Target, the ribonuclease P protein component from Gammaproteobacteria: MARTPHGFPRPARLTRPSEFRRVFAHPRRSSDRYLTVLAAPNDLGHPRLGLAISRKVSPRAVERNRIKRLIRERFRHLQAELGNLDFVVIGRHGLSQVPAAQLNEILERHWKRLSRQSGNAS

Starting binder, a nanobody (VHH): QVQLVESGGGLVQPGGSLRLSCAASGFSISDAMITWVRQAPGKGPEWIAVILGIYFTWRTDSTKGRFTISRDNAKNTLYLQMTSLKPEDTALYYCAKKGTFDNPREYRGPGTQVTVSS

The site combines a hydrophobic patch (target F24, L38, A52 and I90) with basic residues including R21, R28, R29, K56, R92 and R113. The nanobody meets it through CDR2, with further contacts from CDR1, CDR3 and the framework. Residues are numbered sequentially along each chain, without an antibody scheme.

All structures and effects on binding are computed predictions, not measurements. Each trial is compared with its parent, the best design up to that point.

## Trial 1: Charge reversal at 98

The mutation is K to E at position 98 in CDR3, where the lysine rests against target A25. The modelled interface deteriorates, and the parent stays. The variant cannot be placed reliably, so its contacts offer no explanation.

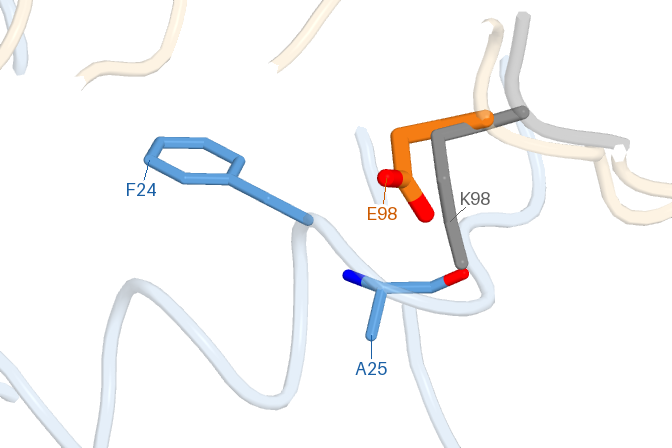
K to E at position 98, with the old side chain in gray, the new one in orange, and target F24 and A25 in blue. Dashes in these pictures mark polar contacts in a single prediction; the text goes by what most predictions agree on, which may be fewer bonds.

## Trial 2: Tyrosine at 56

F to Y at position 56 adds a hydroxyl to a CDR2 ring that lies against target F24, A52 and I90. The modelled interface deteriorates, so F56 remains. No dependable pose emerges, but a polar group may be costly to bury in this hydrophobic patch.

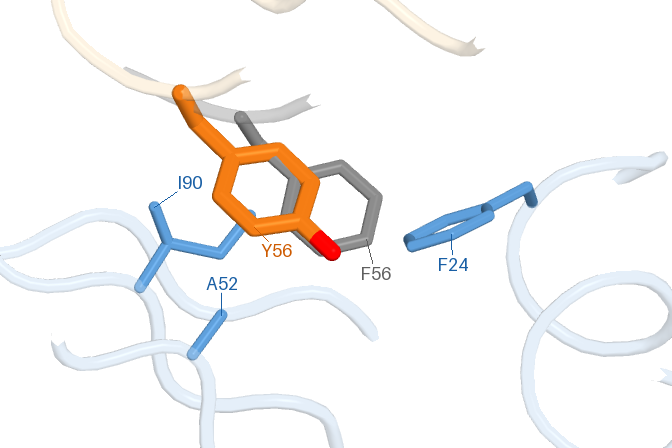
F to Y at position 56, beside target F24, A52 and I90.

## Trial 3: Aspartate at 54

I to D at position 54 replaces a CDR2 side chain that only grazes target K56. The modelled interface improves greatly, and this variant becomes the parent. D54 forms a hydrogen bond to K56 that involves the backbone. Binder Y55 gains a hydrogen bond to target T36 and packing against I90, while binder W58 leaves target P17. A small acidic residue probably suits these basic surroundings and may help the loop settle.

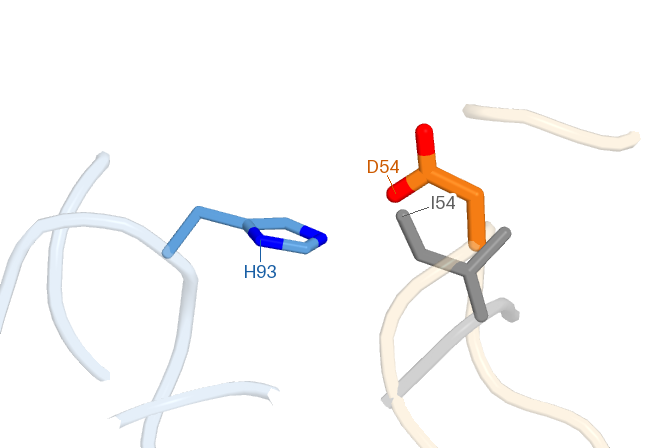
I to D at position 54, shown with target H93.

## Trial 4: Tyrosine at 56 alongside D54

F to Y at position 56 returns in the new parent, where the ring still meets target F24, A52 and I90. Again the modelled interface deteriorates, and the mutation is dropped. Tyrosine keeps those partners, and binder D102 gains a salt bridge to target R113. The likely cost is therefore the hydroxyl among nonpolar neighbors.

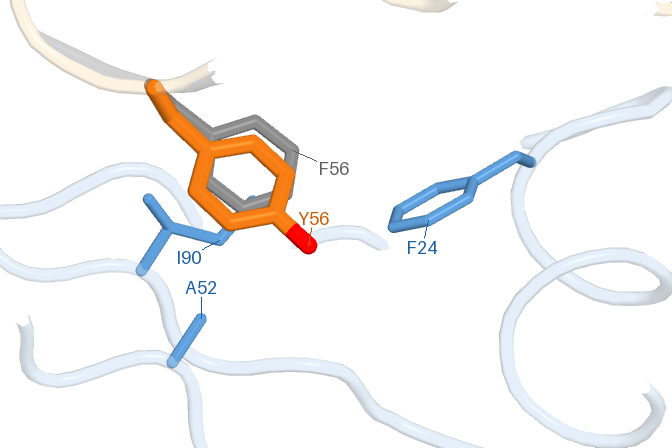
F to Y at position 56, with target F24, A52 and I90.

## Trial 5: Arginine at 56

F to R at position 56 exchanges the ring on target F24, A52 and I90 for a flexible, charged chain. The modelled interface deteriorates sharply, and F56 is kept. The variant's placement is uncertain, though positive charge plausibly fits poorly in a hydrophobic patch on a basic protein.

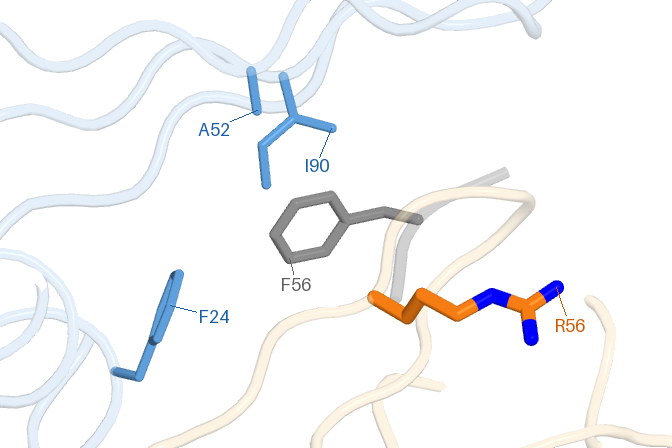
F to R at position 56, overlaid on the parent's pose, with target F24, A52 and I90.

## Trial 6: Methionine at 58

W to M at position 58 removes a CDR2 indole that leans on target R21 and F24. The modelled interface is essentially unchanged, and W58 stays. Methionine keeps F24 and trades R21 for F20, suggesting that a flexible hydrophobic chain can substitute for the ring.

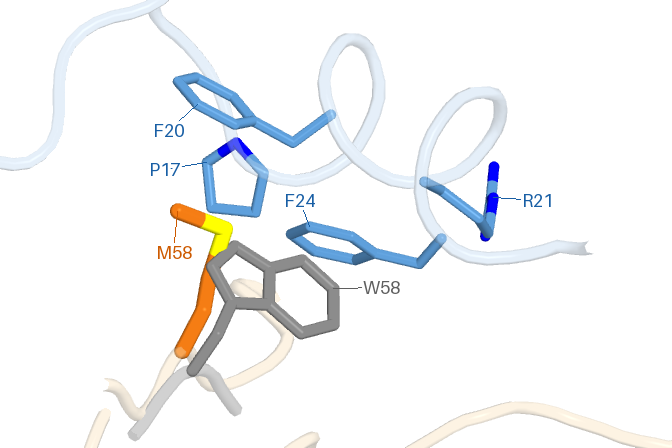
W to M at position 58, near target P17, F20, R21 and F24.

## Trial 7: Glycine at 101

F to G at position 101 deletes a CDR3 side chain that contacts target R113 and Q117. The modelled interface holds about level, and the parent is retained. Glycine merely brushes target R28 and R29, so the ring's packing appears dispensable.

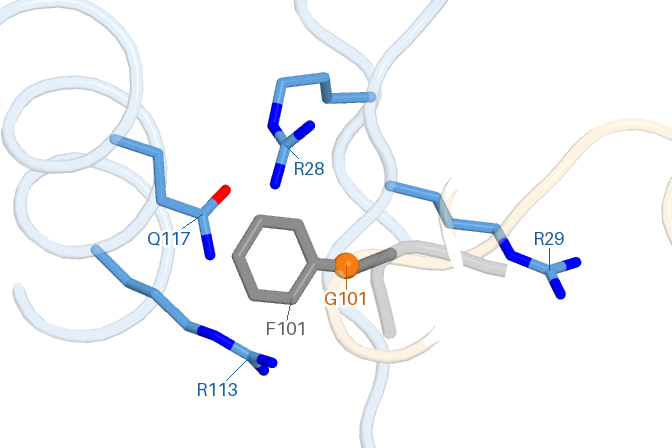
F to G at position 101, with target R28, R29, R113 and Q117.

## Trial 8: Tryptophan at 99

G to W at position 99 adds bulk where CDR3 lightly touches target R29. The modelled interface deteriorates severely, leaving G99 in place. Tryptophan only skims target P27 and R28. The loop may need glycine's small size or backbone freedom.

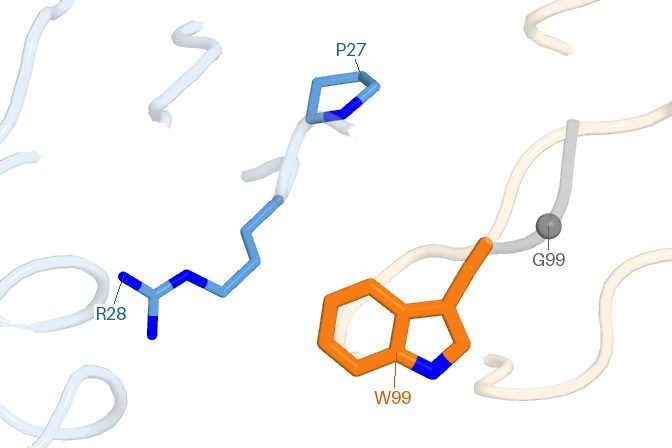
G to W at position 99, beside target P27 and R28.

## Trial 9: Tyrosine at 52

L to Y at position 52 enlarges a CDR2 residue seated against target R29 and T36. The modelled interface deteriorates greatly, and L52 stays. Without a trustworthy pose, crowding by the longer, rigid side chain is only a guess.

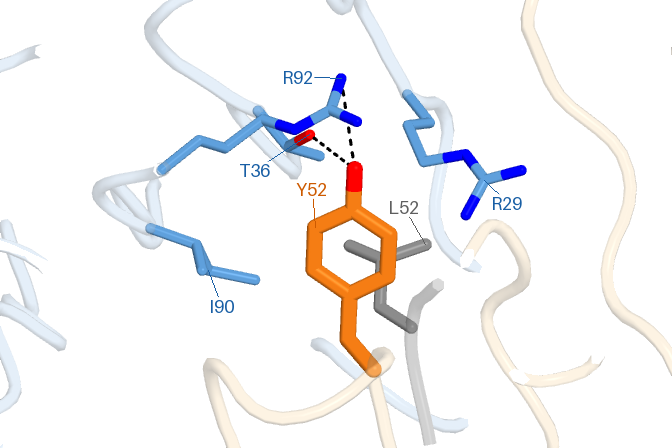
L to Y at position 52, with target R29, T36, I90 and R92.

## Trial 10: Threonine at 28

S to T at position 28 adds a methyl group to a CDR1 residue with no consistent target contact. Little changes in the modelled interface, and the parent stands. Threonine finds no lasting partner either, which likely explains the neutral result.

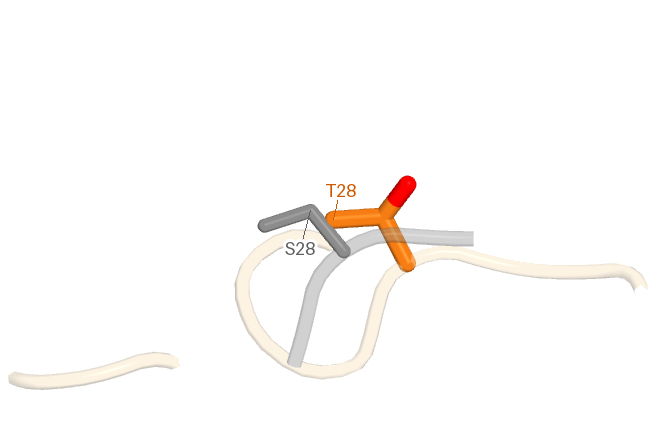
S to T at position 28, with no target residue near enough to show.

## Trial 11: Aspartate at 100

T to D at position 100 alters a CDR3 residue in glancing contact with target R29. The modelled interface improves, and D100 joins D54 in the parent. The aspartate lies against R29 and forms a salt bridge with it, while binder D102 pairs with target R113. Charge complementarity is the likely benefit.

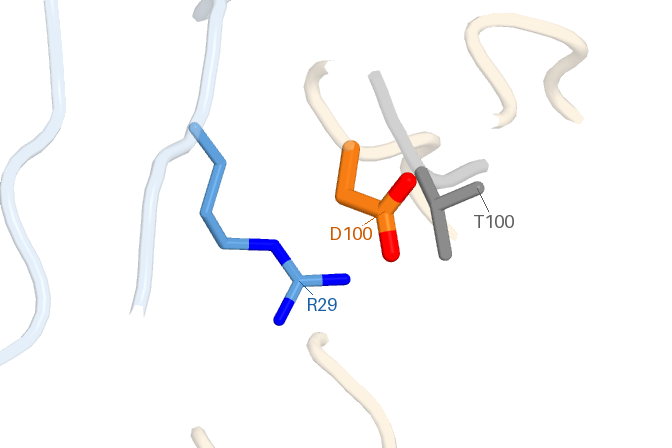
T to D at position 100, next to target R29.

## Trial 12: Glutamine at 33

M to Q at position 33 puts an amide where CDR1 nestles against target P27, R29 and L38. The modelled interface deteriorates sharply, so M33 is kept. Glutamine makes only faint contact with those residues and F24, and binder D61 loses target P17. This largely nonpolar surface probably prefers methionine's hydrophobic chain.

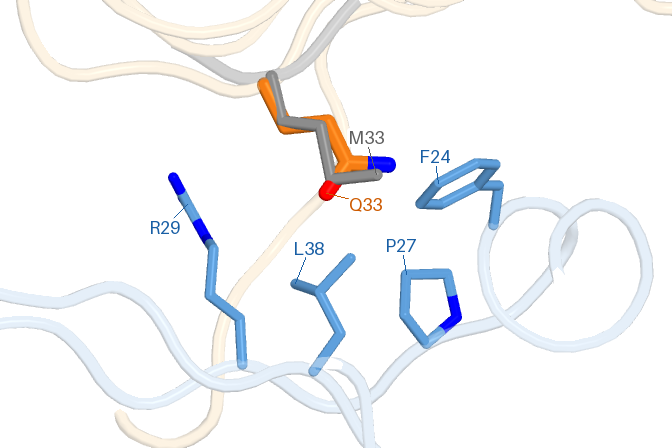
M to Q at position 33, among target F24, P27, R29 and L38.

## Trial 13: Tryptophan at 101

The mutation is F to W at position 101. In this parent, the phenylalanine rests on target R113 and shares a backbone-to-backbone hydrogen bond with R29. The modelled interface deteriorates, and F101 remains. Tryptophan preserves these interactions and adds target Q117, so the contacts do not explain the loss.

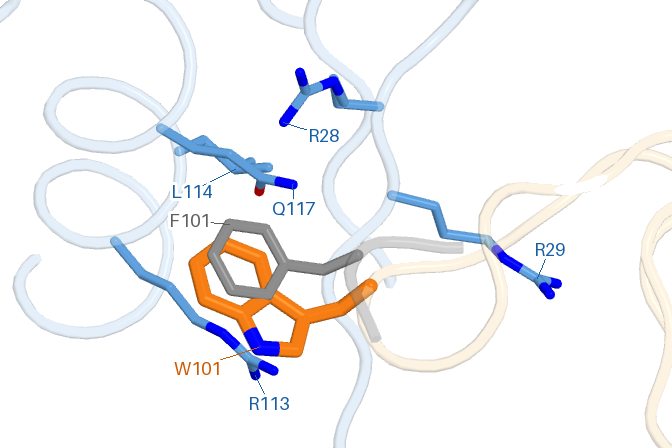
F to W at position 101, with target R28, R29, R113, L114 and Q117.

## Trial 14: Leucine at 56

F to L at position 56 swaps the ring against target F24, A52 and I90 for a smaller, branched hydrophobe. The modelled interface deteriorates severely, and the mutation is discarded. Leucine holds F24 and I90 but misses A52, while binder M33 shifts from target R29 to F24. Together with tyrosine and arginine, this suggests that both shape and nonpolar character matter here.

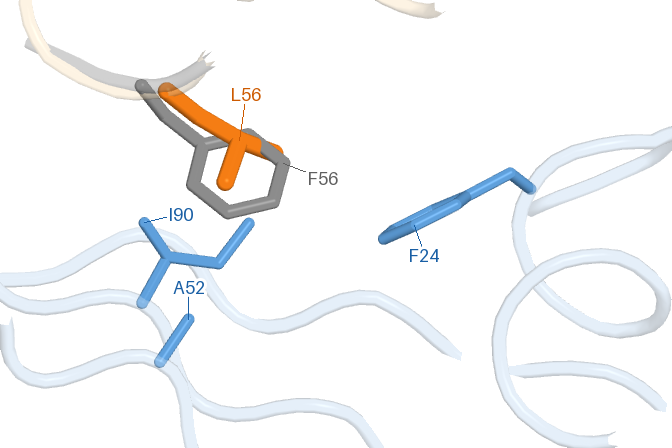
F to L at position 56, beside target F24, A52 and I90.

## Trial 15: Glutamate at 55

Y to E at position 55 replaces a CDR2 tyrosine that hydrogen-bonds to target T36 and lies across T36, I90 and R92. The modelled interface deteriorates greatly, so Y55 stays. Glutamate keeps only R92, now with a salt bridge. Binder K98 loses its hydrogen bond to the target A25 backbone, and binder D61 and D100 lose their packing against target P17 and R29, respectively. Charge pairing apparently cannot replace the ring's broad fit.

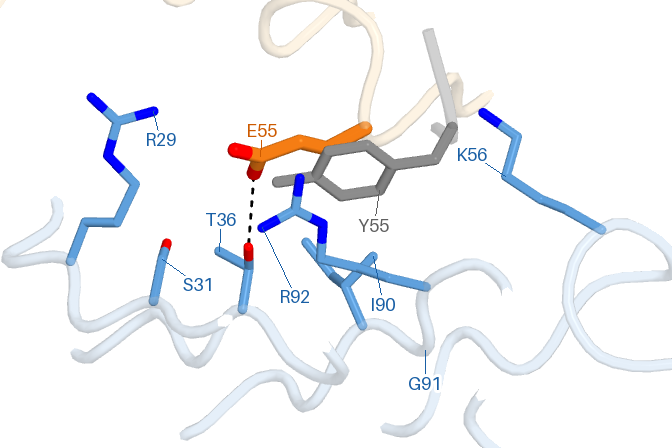
Y to E at position 55, with target residues including T36, I90 and R92.

## Trial 16: Proline at 101

F to P at position 101 removes the ring on target R113 and constrains a backbone that hydrogen-bonds to R29. The modelled interface is about the same, and the parent is kept. Proline only grazes those residues, binder M33 loses R29, and D100 loses both its packing and its salt bridge there. The contacts leave this tolerance unexplained, and they caution against crediting D100's benefit to that bridge alone.

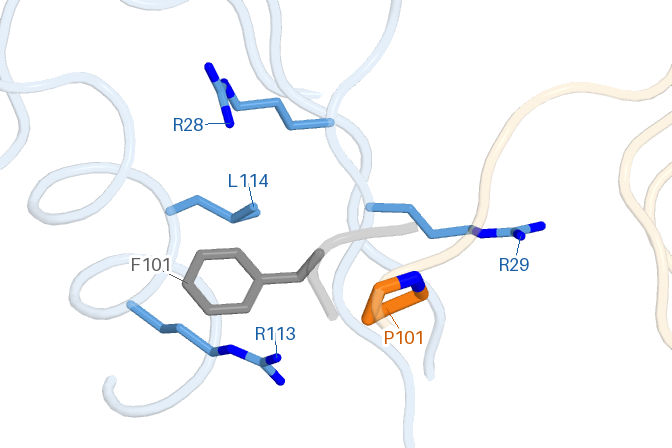
F to P at position 101, near target R28, R29, R113 and L114.

## The resulting design

The best design carries I to D at position 54 and T to D at position 100: QVQLVESGGGLVQPGGSLRLSCAASGFSISDAMITWVRQAPGKGPEWIAVILGDYFTWRTDSTKGRFTISRDNAKNTLYLQMTSLKPEDTALYYCAKKGDFDNPREYRGPGTQVTVSS

Its modelled interface is far better than the starting one, though predicted with only moderate confidence.

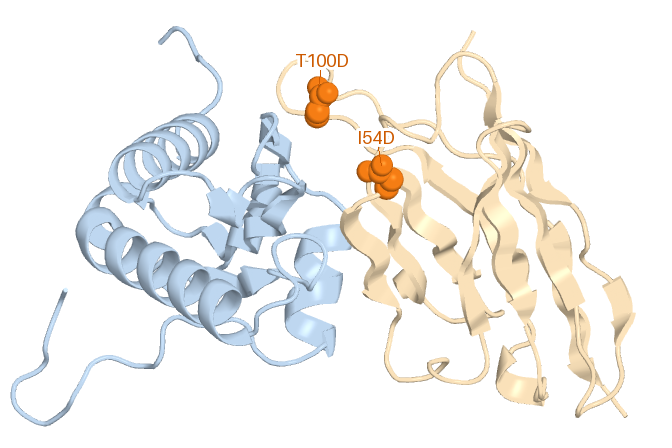
The final complex, with the target pale blue, the binder pale orange, and side chains that differ from the start as orange spheres.

## What the target wants

The predictions favor a closely fitted hydrophobic core: binder F56 on target F24, A52 and I90, binder Y55 across target T36, I90 and R92, and binder M33 against target P27, R29 and L38. Around that core, they favor aspartates at binder positions 54 and 100, facing target K56 and R29. Binder position 58 accepts tryptophan or methionine, and 101 tolerates glycine or proline but fares worse with tryptophan.

They disfavor added bulk at binder L52 and G99, an amide at 33, and a polar, charged or smaller residue at 56. Acidic residues are not favored everywhere on this basic target, since glutamate is predicted to hurt at both 55 and 98. In these predictions, negative charge helps where it replaces a loosely engaged residue beside a target lysine or arginine and leaves the core packing intact.